The target is a bacterial toxin of the RelE/StbE family, the toxic half of a toxin–antitoxin addiction module. The site in question is a mostly helical surface with a neighbouring strand, where hydrophobic side chains lie among charged ones.

Target sequence: MAKYKLAYLHPAETDILGIVRFHAEQVGPASAREIYRSIREQIGRLQDFPMLGPIHPDPELAALNYRKLVLTKTYVAVYRLIDDTVTIYRVVNGKTDYPKLLK

The starting binder was a nanobody of 118 residues: QVQLVESGGGLVQPGGSLRLSCAASGFDIRWSNMTWVRQAPGKGPEWIAVISLFGDTRRTDSTKGRFTISRDNAKNTLYLQMTSLKPEDTALYYCAKLSLFTFGLDYRGPGTQVTVSS

The predicted pose of the binder on its target:
């Protein structure tokens, strides 16, 4: 079967780059490489399993069919599946009140 | 605004060497995947080499190790060192910024001509 298409909104790309830079500067280049690989690998699973992330538990995001995928113990992706395309909207620290910050 | 400007091309005899430069502005090449591509007249584009945001490099086998990609992050400049040049290396050489995850082409420069002839 054909894989789903994968797209990143600019804010999601900026989010991921910021995470990679943070790990490079605060932990080291090996950590930056590993976090980049982990994020890419987990998001890549959505091309085969686009509903892997459940509907987002925040009621306002859920009403708009946003889904949440846990990428690491710290980071989550907020995404939607529309037709054959998985679109990554944001990648954020899941331990923050990011739903309020996204509204 | 993102801008890439290549330089260092020109006419060179077979066996010679050239160093191409690609000056970047509007973004930080340190945190980008960058590549060199060439296009000979009447032919499609040919990928030459890539350097990742982590500094890892890969290059096409077709140049048999004669071309080396590098960068100077302080100068925000990408380089292609070419040695043992041959007439078949004659082409327009351009640098490009690749997207972080899909490796699709985000931006490219206008290129610099390399002509290898007696």
């Amino acid at each position: 079967m054909a894989k789903y298409k994968l797209a990143y909104l600019h804010p999601a790309e900026t989010d991921i780059l910021g995470i990679v830079r943070f790990h490079a500067e605060q932990v080291g280049p090996a950590s930056a490489r590993e976090i980049y690989r982990s994020i890419r690998e987990q998001i890549g699973r959505l091309q085969d399993f686009p509903m892997l992330g459940p509907i987002h538990p925040d009621p306002e995001l859920a009403a708009l069919n946003y889904r949440k995928l846990v990428l690491t113990k710290t980071y989550v992706a907020v995404y939607r599946l529309i037709d054959d395309t998985v679109t990554i909207y944001r990648v954020v620290n899941g331990k923050t009140d990011y739903p309020k910050l996204l509204k | 605004q993102v801008q890439l400007v290549e330089s260092g091309g020109g006419l060179v005899q077979p066996g010679g060497s050239l160093r191409l430069s690609c000056a970047a502005s509007g973004f930080d090449i340190r945190w980008s995947n960058m590549t060199w591509v060439r296009q000979a007249p009447g032919k499609g584009p040919e990928w030459i080499a890539v350097i990742s945001l982590f500094g890892d490099t890969r290059r096409t086998d077709s140049t048999k190790g004669r071309f080396t990609i590098s960068r100077d992050n302080a100068k925000n400049t990408l380089y292609l060192q070419m040695t043992s040049l041959k007439p078949e290396d004659t082409a327009l050489y351009y640098c490009a910024k690749l997207s972080l995850f899909t490796f699709g082409l985000d931006y490219r420069g206008p290129g610099t001509q390399v002509t290898v002839s007696s």

All structures and outcomes here were predicted by a model, and none was measured. Residues are numbered sequentially along each chain, not by an antibody scheme.

At the start, the nanobody met the target with all three binding loops, through Trp31 in CDR1, Phe54 and Asp56 in CDR2, and Leu100 and Phe101 in CDR3. A script chose the substitutions, and each trial was built on and compared with the best design so far, called the parent.

The first trial was Phe54→Gln. In the parent, this CDR2 ring rested against the target's Val20, Ala32, Arg33 and Tyr36. The modelled interaction got much weaker, and the variant had no reliable position on the target. A flexible, polar amide was probably a poor replacement for a broad nonpolar face.

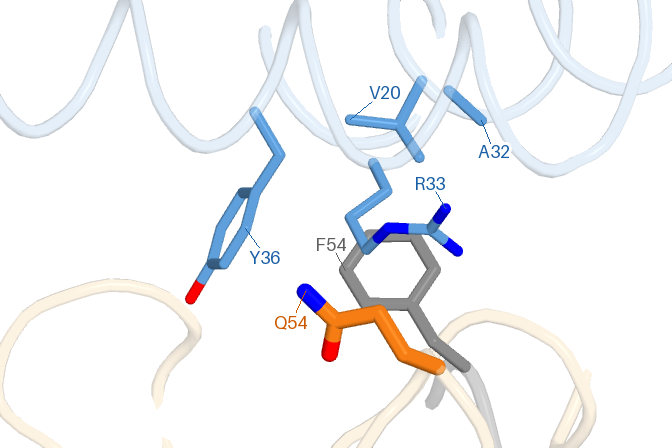
Phe54→Gln, with the old side chain in gray, the new one in orange, and target residues Val20, Ala32, Arg33 and Tyr36 in blue. Dashes in these pictures mark polar contacts in a single prediction; a bond that most other predictions lack is treated as absent in the text.

Trial 2, Asp56→Pro, replaced the CDR2 residue that formed a salt bridge with the target's Arg33. The substitution was expected to hurt, and the model could not place the nanobody with confidence. Losing the negative charge is one plausible cause, though proline could also have constrained the loop's backbone.

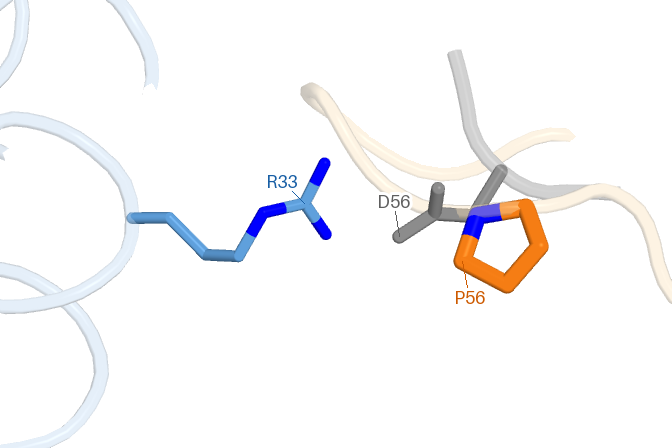
Asp56→Pro beside target Arg33, with the variant laid onto the parent's pose.

In CDR1, trial 3 made Trp31→Tyr, where the tryptophan lay against target residues Leu17, Arg21 and Ala24. By the model, this variant was less likely to bind. No dependable pose emerged, but tyrosine's single ring may have covered less of the helical surface than the larger indole.

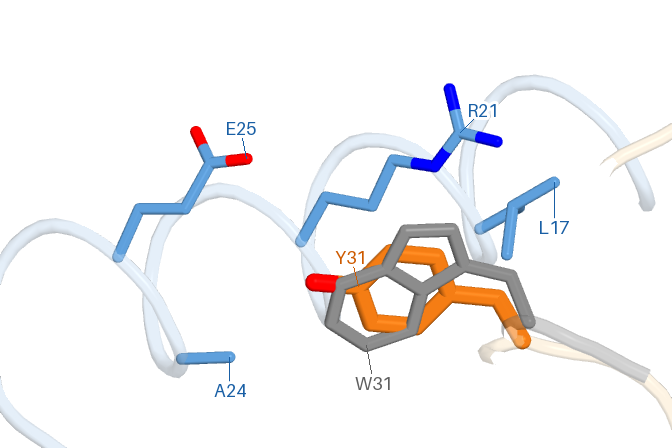
Trp31→Tyr near the target's Leu17, Arg21, Ala24 and Glu25.

Trial 4 brought Phe101→His to CDR3, at a ring that touched the target's Tyr8, Ile16, Tyr36 and Arg40. The predicted interaction weakened, and the arrangement of the complex became uncertain. Histidine is also flat, but it is more polar, which probably suited neighbours such as Ile16 poorly.

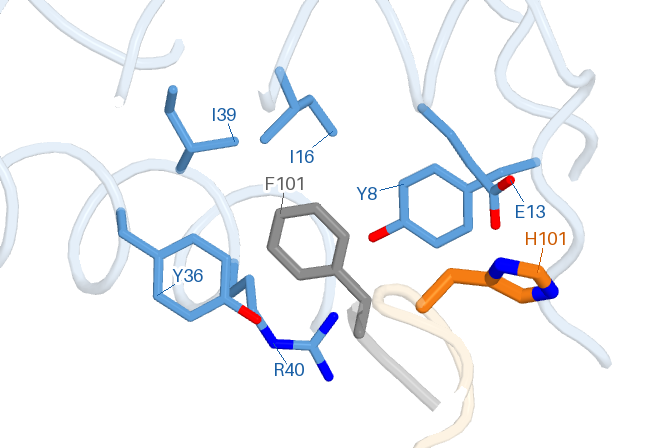
Phe101→His among target residues Tyr8, Glu13, Ile16, Tyr36, Ile39 and Arg40.

Phe54→Met, in trial 5, again replaced the ring lying on the target's Val20, Ala32, Arg33 and Tyr36. It was expected to hurt a great deal, and the model found no convincing fit. Since methionine is nonpolar too, hydrophobicity alone seemed insufficient here, and the ring's shape probably mattered.

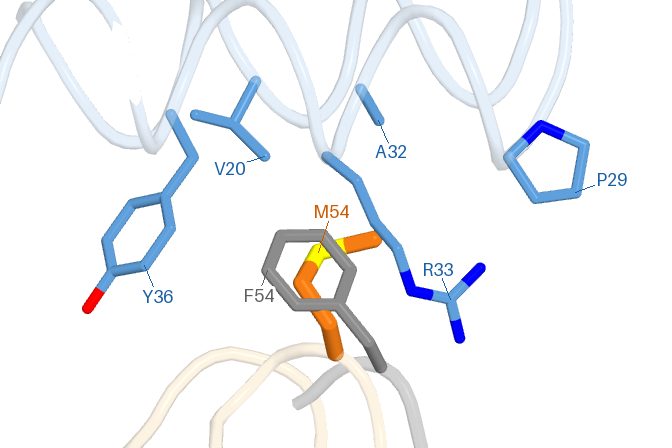
Phe54→Met with the target's Val20, Pro29, Ala32, Arg33 and Tyr36.

Trial 6 combined Asp28→Asn + Phe54→Tyr. Asp28 in CDR1 had no consistent contact with the target, while Phe54 occupied its patch between target Val20 and Tyr36. The modelled interaction became far weaker, with no trustworthy pose. Tyrosine's hydroxyl may have been hard to accommodate, but its effect could not be separated from the loss of charge at binder position 28.

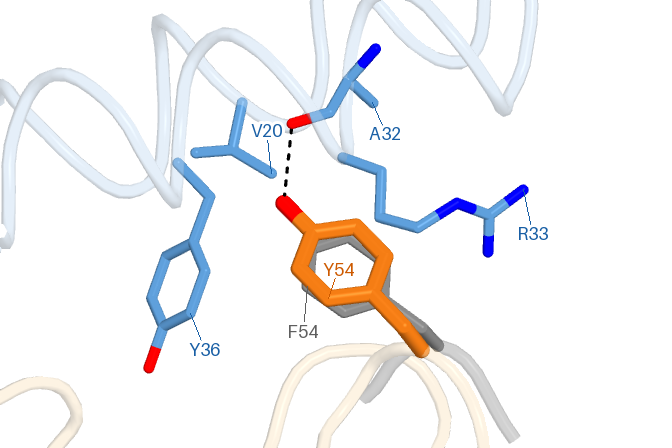
The Phe54→Tyr substitution beside target Val20, Ala32, Arg33 and Tyr36.

Trial 7 paired Asn33→His + Leu53→Ile. Asn33 in CDR1 only grazed the target's Tyr36, and Leu53 in CDR2 only brushed its Val20. The model judged this variant more likely to bind, and it became the parent. His33 formed a hydrogen bond to Tyr36, and Ile53 packed against the same tyrosine. In CDR3, Leu100 gained contact with target Ile16, and Phe101 with target Ile39. A closer fit around Tyr36 may explain the gain, though neither substitution could be credited alone.

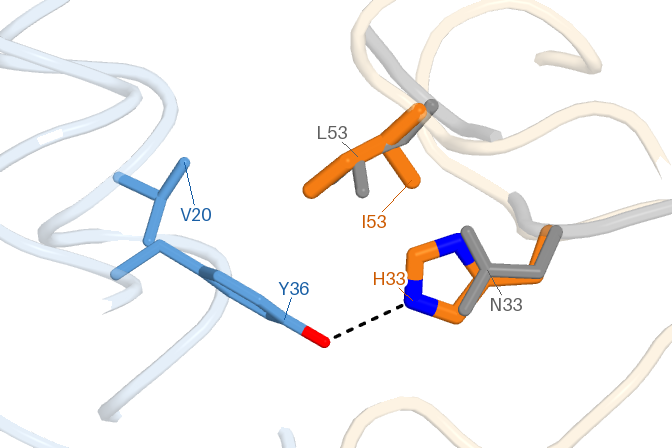
Asn33→His + Leu53→Ile next to the target's Val20 and Tyr36.

Trial 8 was Trp31→Met + Phe54→Glu. In the new parent, Trp31 touched target Leu17 and Arg21, while Phe54 kept its usual packing and made a backbone hydrogen bond to target Arg33. The pair was expected to hurt badly, and the nanobody's placement was unresolved. Both aromatic side chains were gone, and putting a charge on a largely nonpolar patch may have added to the cost.

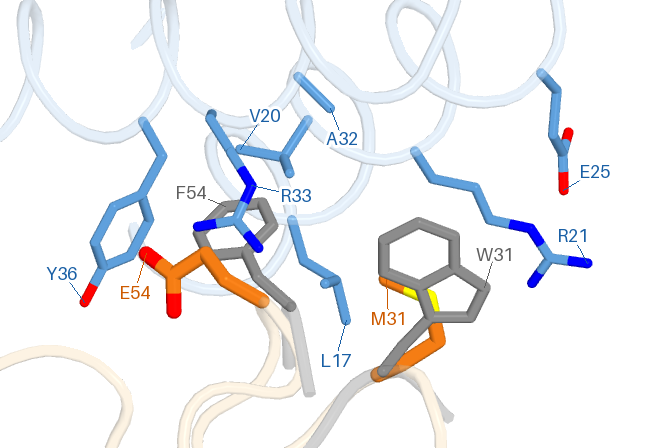
Trp31→Met + Phe54→Glu laid onto the parent's pose, with target residues including Leu17, Val20, Arg21, Arg33 and Tyr36.

Next came Trp31→Gln + Ile53→Trp in trial 9, altering the indole on target Leu17 and Arg21 and the isoleucine on target Tyr36. Binding was far less likely by the model, which settled on no clear pose. Lost hydrophobic cover at position 31, crowding at position 53, or both could have been responsible.

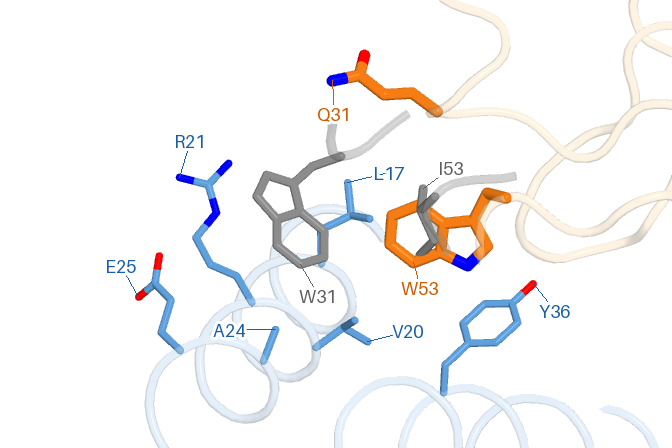
Trp31→Gln + Ile53→Trp with the target's Leu17, Val20, Arg21, Ala24, Glu25 and Tyr36.

Trial 10 made Phe101→Leu. The phenylalanine now touched target Tyr8, Ile16, Tyr36, Ile39 and Arg40, with a backbone hydrogen bond to Arg40. The modelled interaction got stronger, and leucine was carried forward. It kept the hydrogen bond and the packing with Tyr8, Ile16 and Arg40, but gave up Tyr36 and Ile39. Those contacts do not explain the gain, although the result suggested that a nonpolar side chain here did not need a ring.

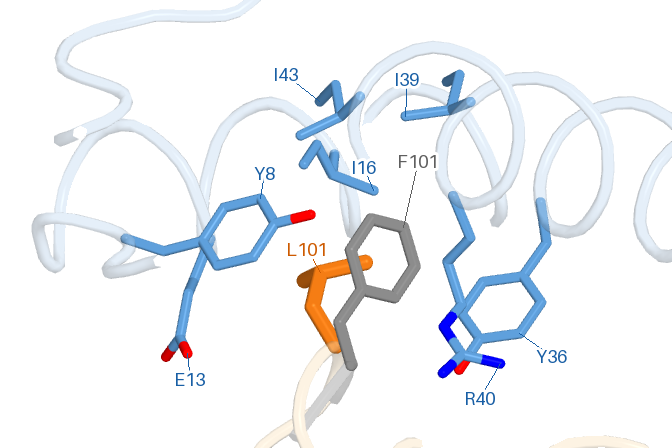
Phe101→Leu among target Tyr8, Glu13, Ile16, Tyr36, Ile39, Arg40 and Ile43.

With Trp31→Phe, trial 11 returned to the CDR1 residue covering the target's Leu17 and Arg21. The predicted interaction was much weaker. Phe31 still touched both residues, and the binder's Leu101 even picked up target Tyr36, so the contacts leave the drop unexplained. Together with the tyrosine variant, it suggested that a single ring could not stand in for the indole.

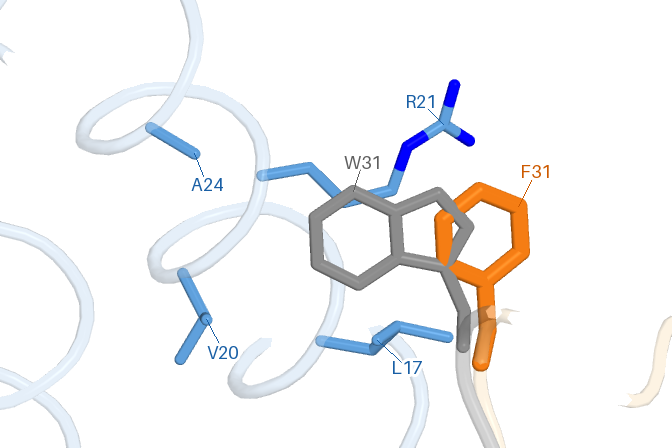
Trp31→Phe against target Leu17, Val20, Arg21 and Ala24.

Trial 12 introduced Ile53→Ala + Leu101→Gln. In this parent, Ile53 only skimmed target Val20 and Tyr36, whereas Leu101 sat against target Tyr8, Ile16 and Arg40. The model rated the variant much less likely to bind and could not position it reliably. A polar amide at 101 would echo the earlier histidine result, but the smaller side chain at 53 may also have contributed.

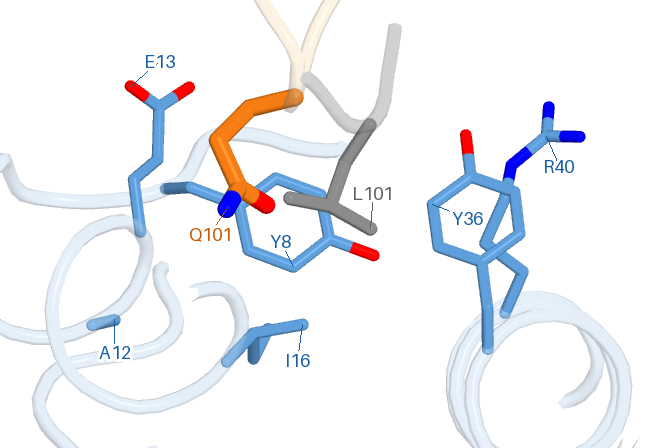
Leu101→Gln laid onto the parent's pose, near target Tyr8, Ala12, Glu13, Ile16, Tyr36 and Arg40.

In trial 13, Phe54→Ile put a branched side chain where the ring met the target's Val20, Ala32, Arg33 and Tyr36. The modelled interaction weakened sharply, leaving no well-defined complex. Like methionine, isoleucine kept the nonpolar character but probably could not reproduce the flat packing surface.

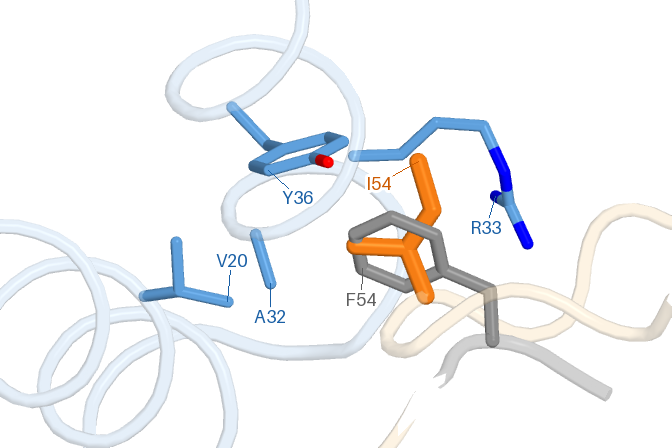
Phe54→Ile beside the target's Val20, Ala32, Arg33 and Tyr36.

Trial 14 was Leu101→Met, at the CDR3 residue that touched target Tyr8, Ile16 and Arg40 and made a backbone hydrogen bond to that arginine. The substitution was expected to help, and the variant became the parent. Met101 kept those interactions, added packing with target Glu13 and Tyr36, and formed a backbone hydrogen bond to Glu13. The binder's Asp106 also no longer sat close to the like charge of Glu13. Methionine's longer, flexible chain may have let the loop settle more comfortably.

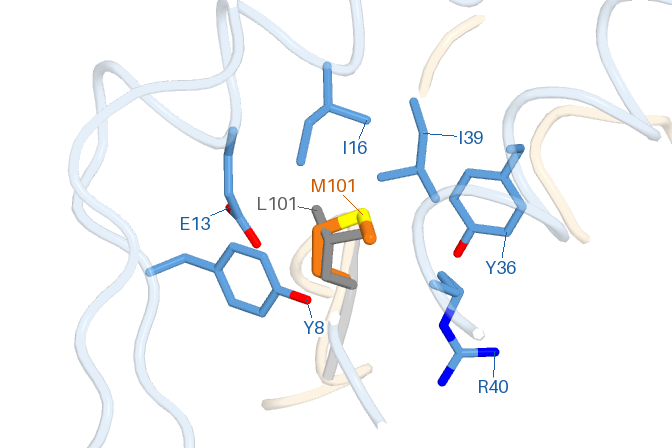
Leu101→Met among target residues Tyr8, Glu13, Ile16, Tyr36, Ile39 and Arg40.

One position along CDR3, trial 15 made Thr102→Ile, where threonine leaned on the target's Tyr8. Predicted binding was essentially unchanged, so the parent stayed. Isoleucine touched the same tyrosine, suggesting that neither the threonine hydroxyl nor extra hydrophobic bulk mattered much.

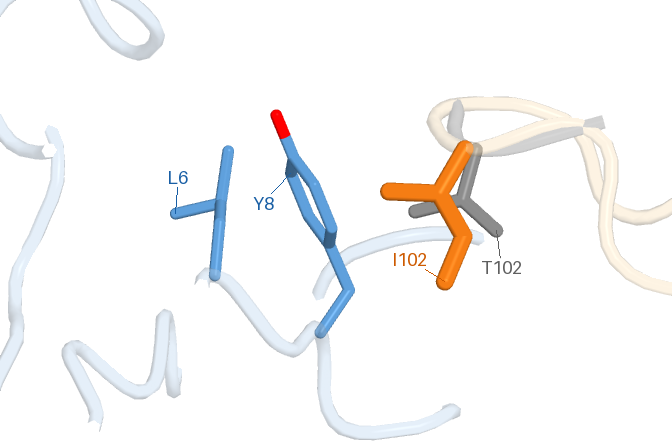
Thr102→Ile next to target Leu6 and Tyr8.

Trial 16, Leu100→Gln, changed a CDR3 residue that lay against target Ile16, Leu17 and Tyr36 and made a backbone hydrogen bond to Tyr36. This was expected to hurt severely. Gln100 kept that bond and the Leu17 contact, and gained a hydrogen bond to the backbone of target Glu13, but lost the packing with Ile16 and Tyr36. Elsewhere in the binder, Ser99 gained a hydrogen bond to Glu13 and Ile53 packed against Tyr36, while Met101 lost its hold on Glu13. The new polar contacts apparently could not repay the lost packing.

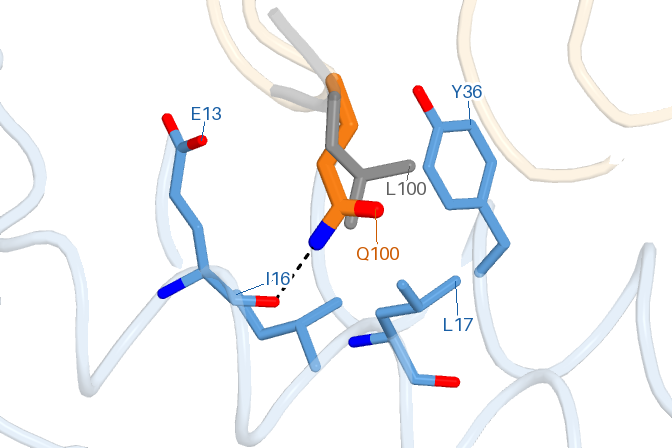
Leu100→Gln with the target's Glu13, Ile16, Leu17 and Tyr36.

Ser99→Gln, in trial 17, lengthened a CDR3 residue that made only glancing contact with target Glu13. The modelled interaction stayed about the same, and the parent was retained. Glutamine scarcely engaged Glu13 either, so its extra reach seemed to go unused.

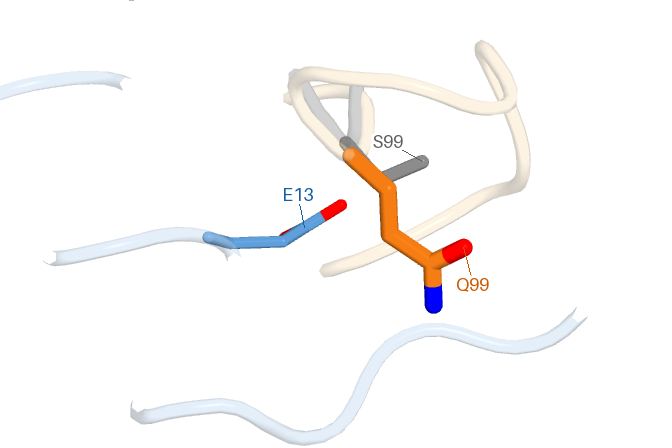
Ser99→Gln near target Glu13.

The best design overall came from trial 14 and carried Asn33→His + Leu53→Ile + Phe101→Met relative to the start. By the model, it was far more likely to bind than the starting nanobody, and its interface was predicted with confidence.

Final sequence: QVQLVESGGGLVQPGGSLRLSCAASGFDIRWSHMTWVRQAPGKGPEWIAVISIFGDTRRTDSTKGRFTISRDNAKNTLYLQMTSLKPEDTALYYCAKLSLMTFGLDYRGPGTQVTVSS

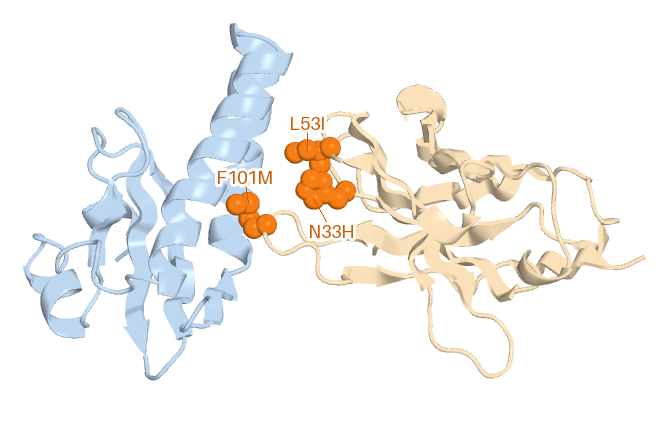
The whole final complex, with the target in pale blue, the binder in pale orange, and the side chains that differ from the start as orange spheres.

Against this target, the predictions favored hydrophobic packing with a particular shape at each position. The binder did best with tryptophan at 31, over target Leu17 and Arg21, and phenylalanine at 54, against target Val20, Ala32, Arg33 and Tyr36. In CDR3, leucine at 100 covered target Ile16, Leu17 and Tyr36. Position 101, facing target Tyr8, Ile16 and Arg40, favored a flexible nonpolar chain, with methionine ahead of leucine and leucine ahead of phenylalanine.

Around that core, the predictions favored keeping the binder's Asp56 for its salt bridge to target Arg33. They also favored His33 and Ile53 as a pair, with the histidine hydrogen bonded to target Tyr36. Binder positions 99 and 102 each tolerated the one substitution tried. The changes to avoid, by the model, were smaller rings at 31, nonaromatic side chains at 54, proline at 56, and polar side chains at 54, 100 or 101, even when they offered a new hydrogen bond.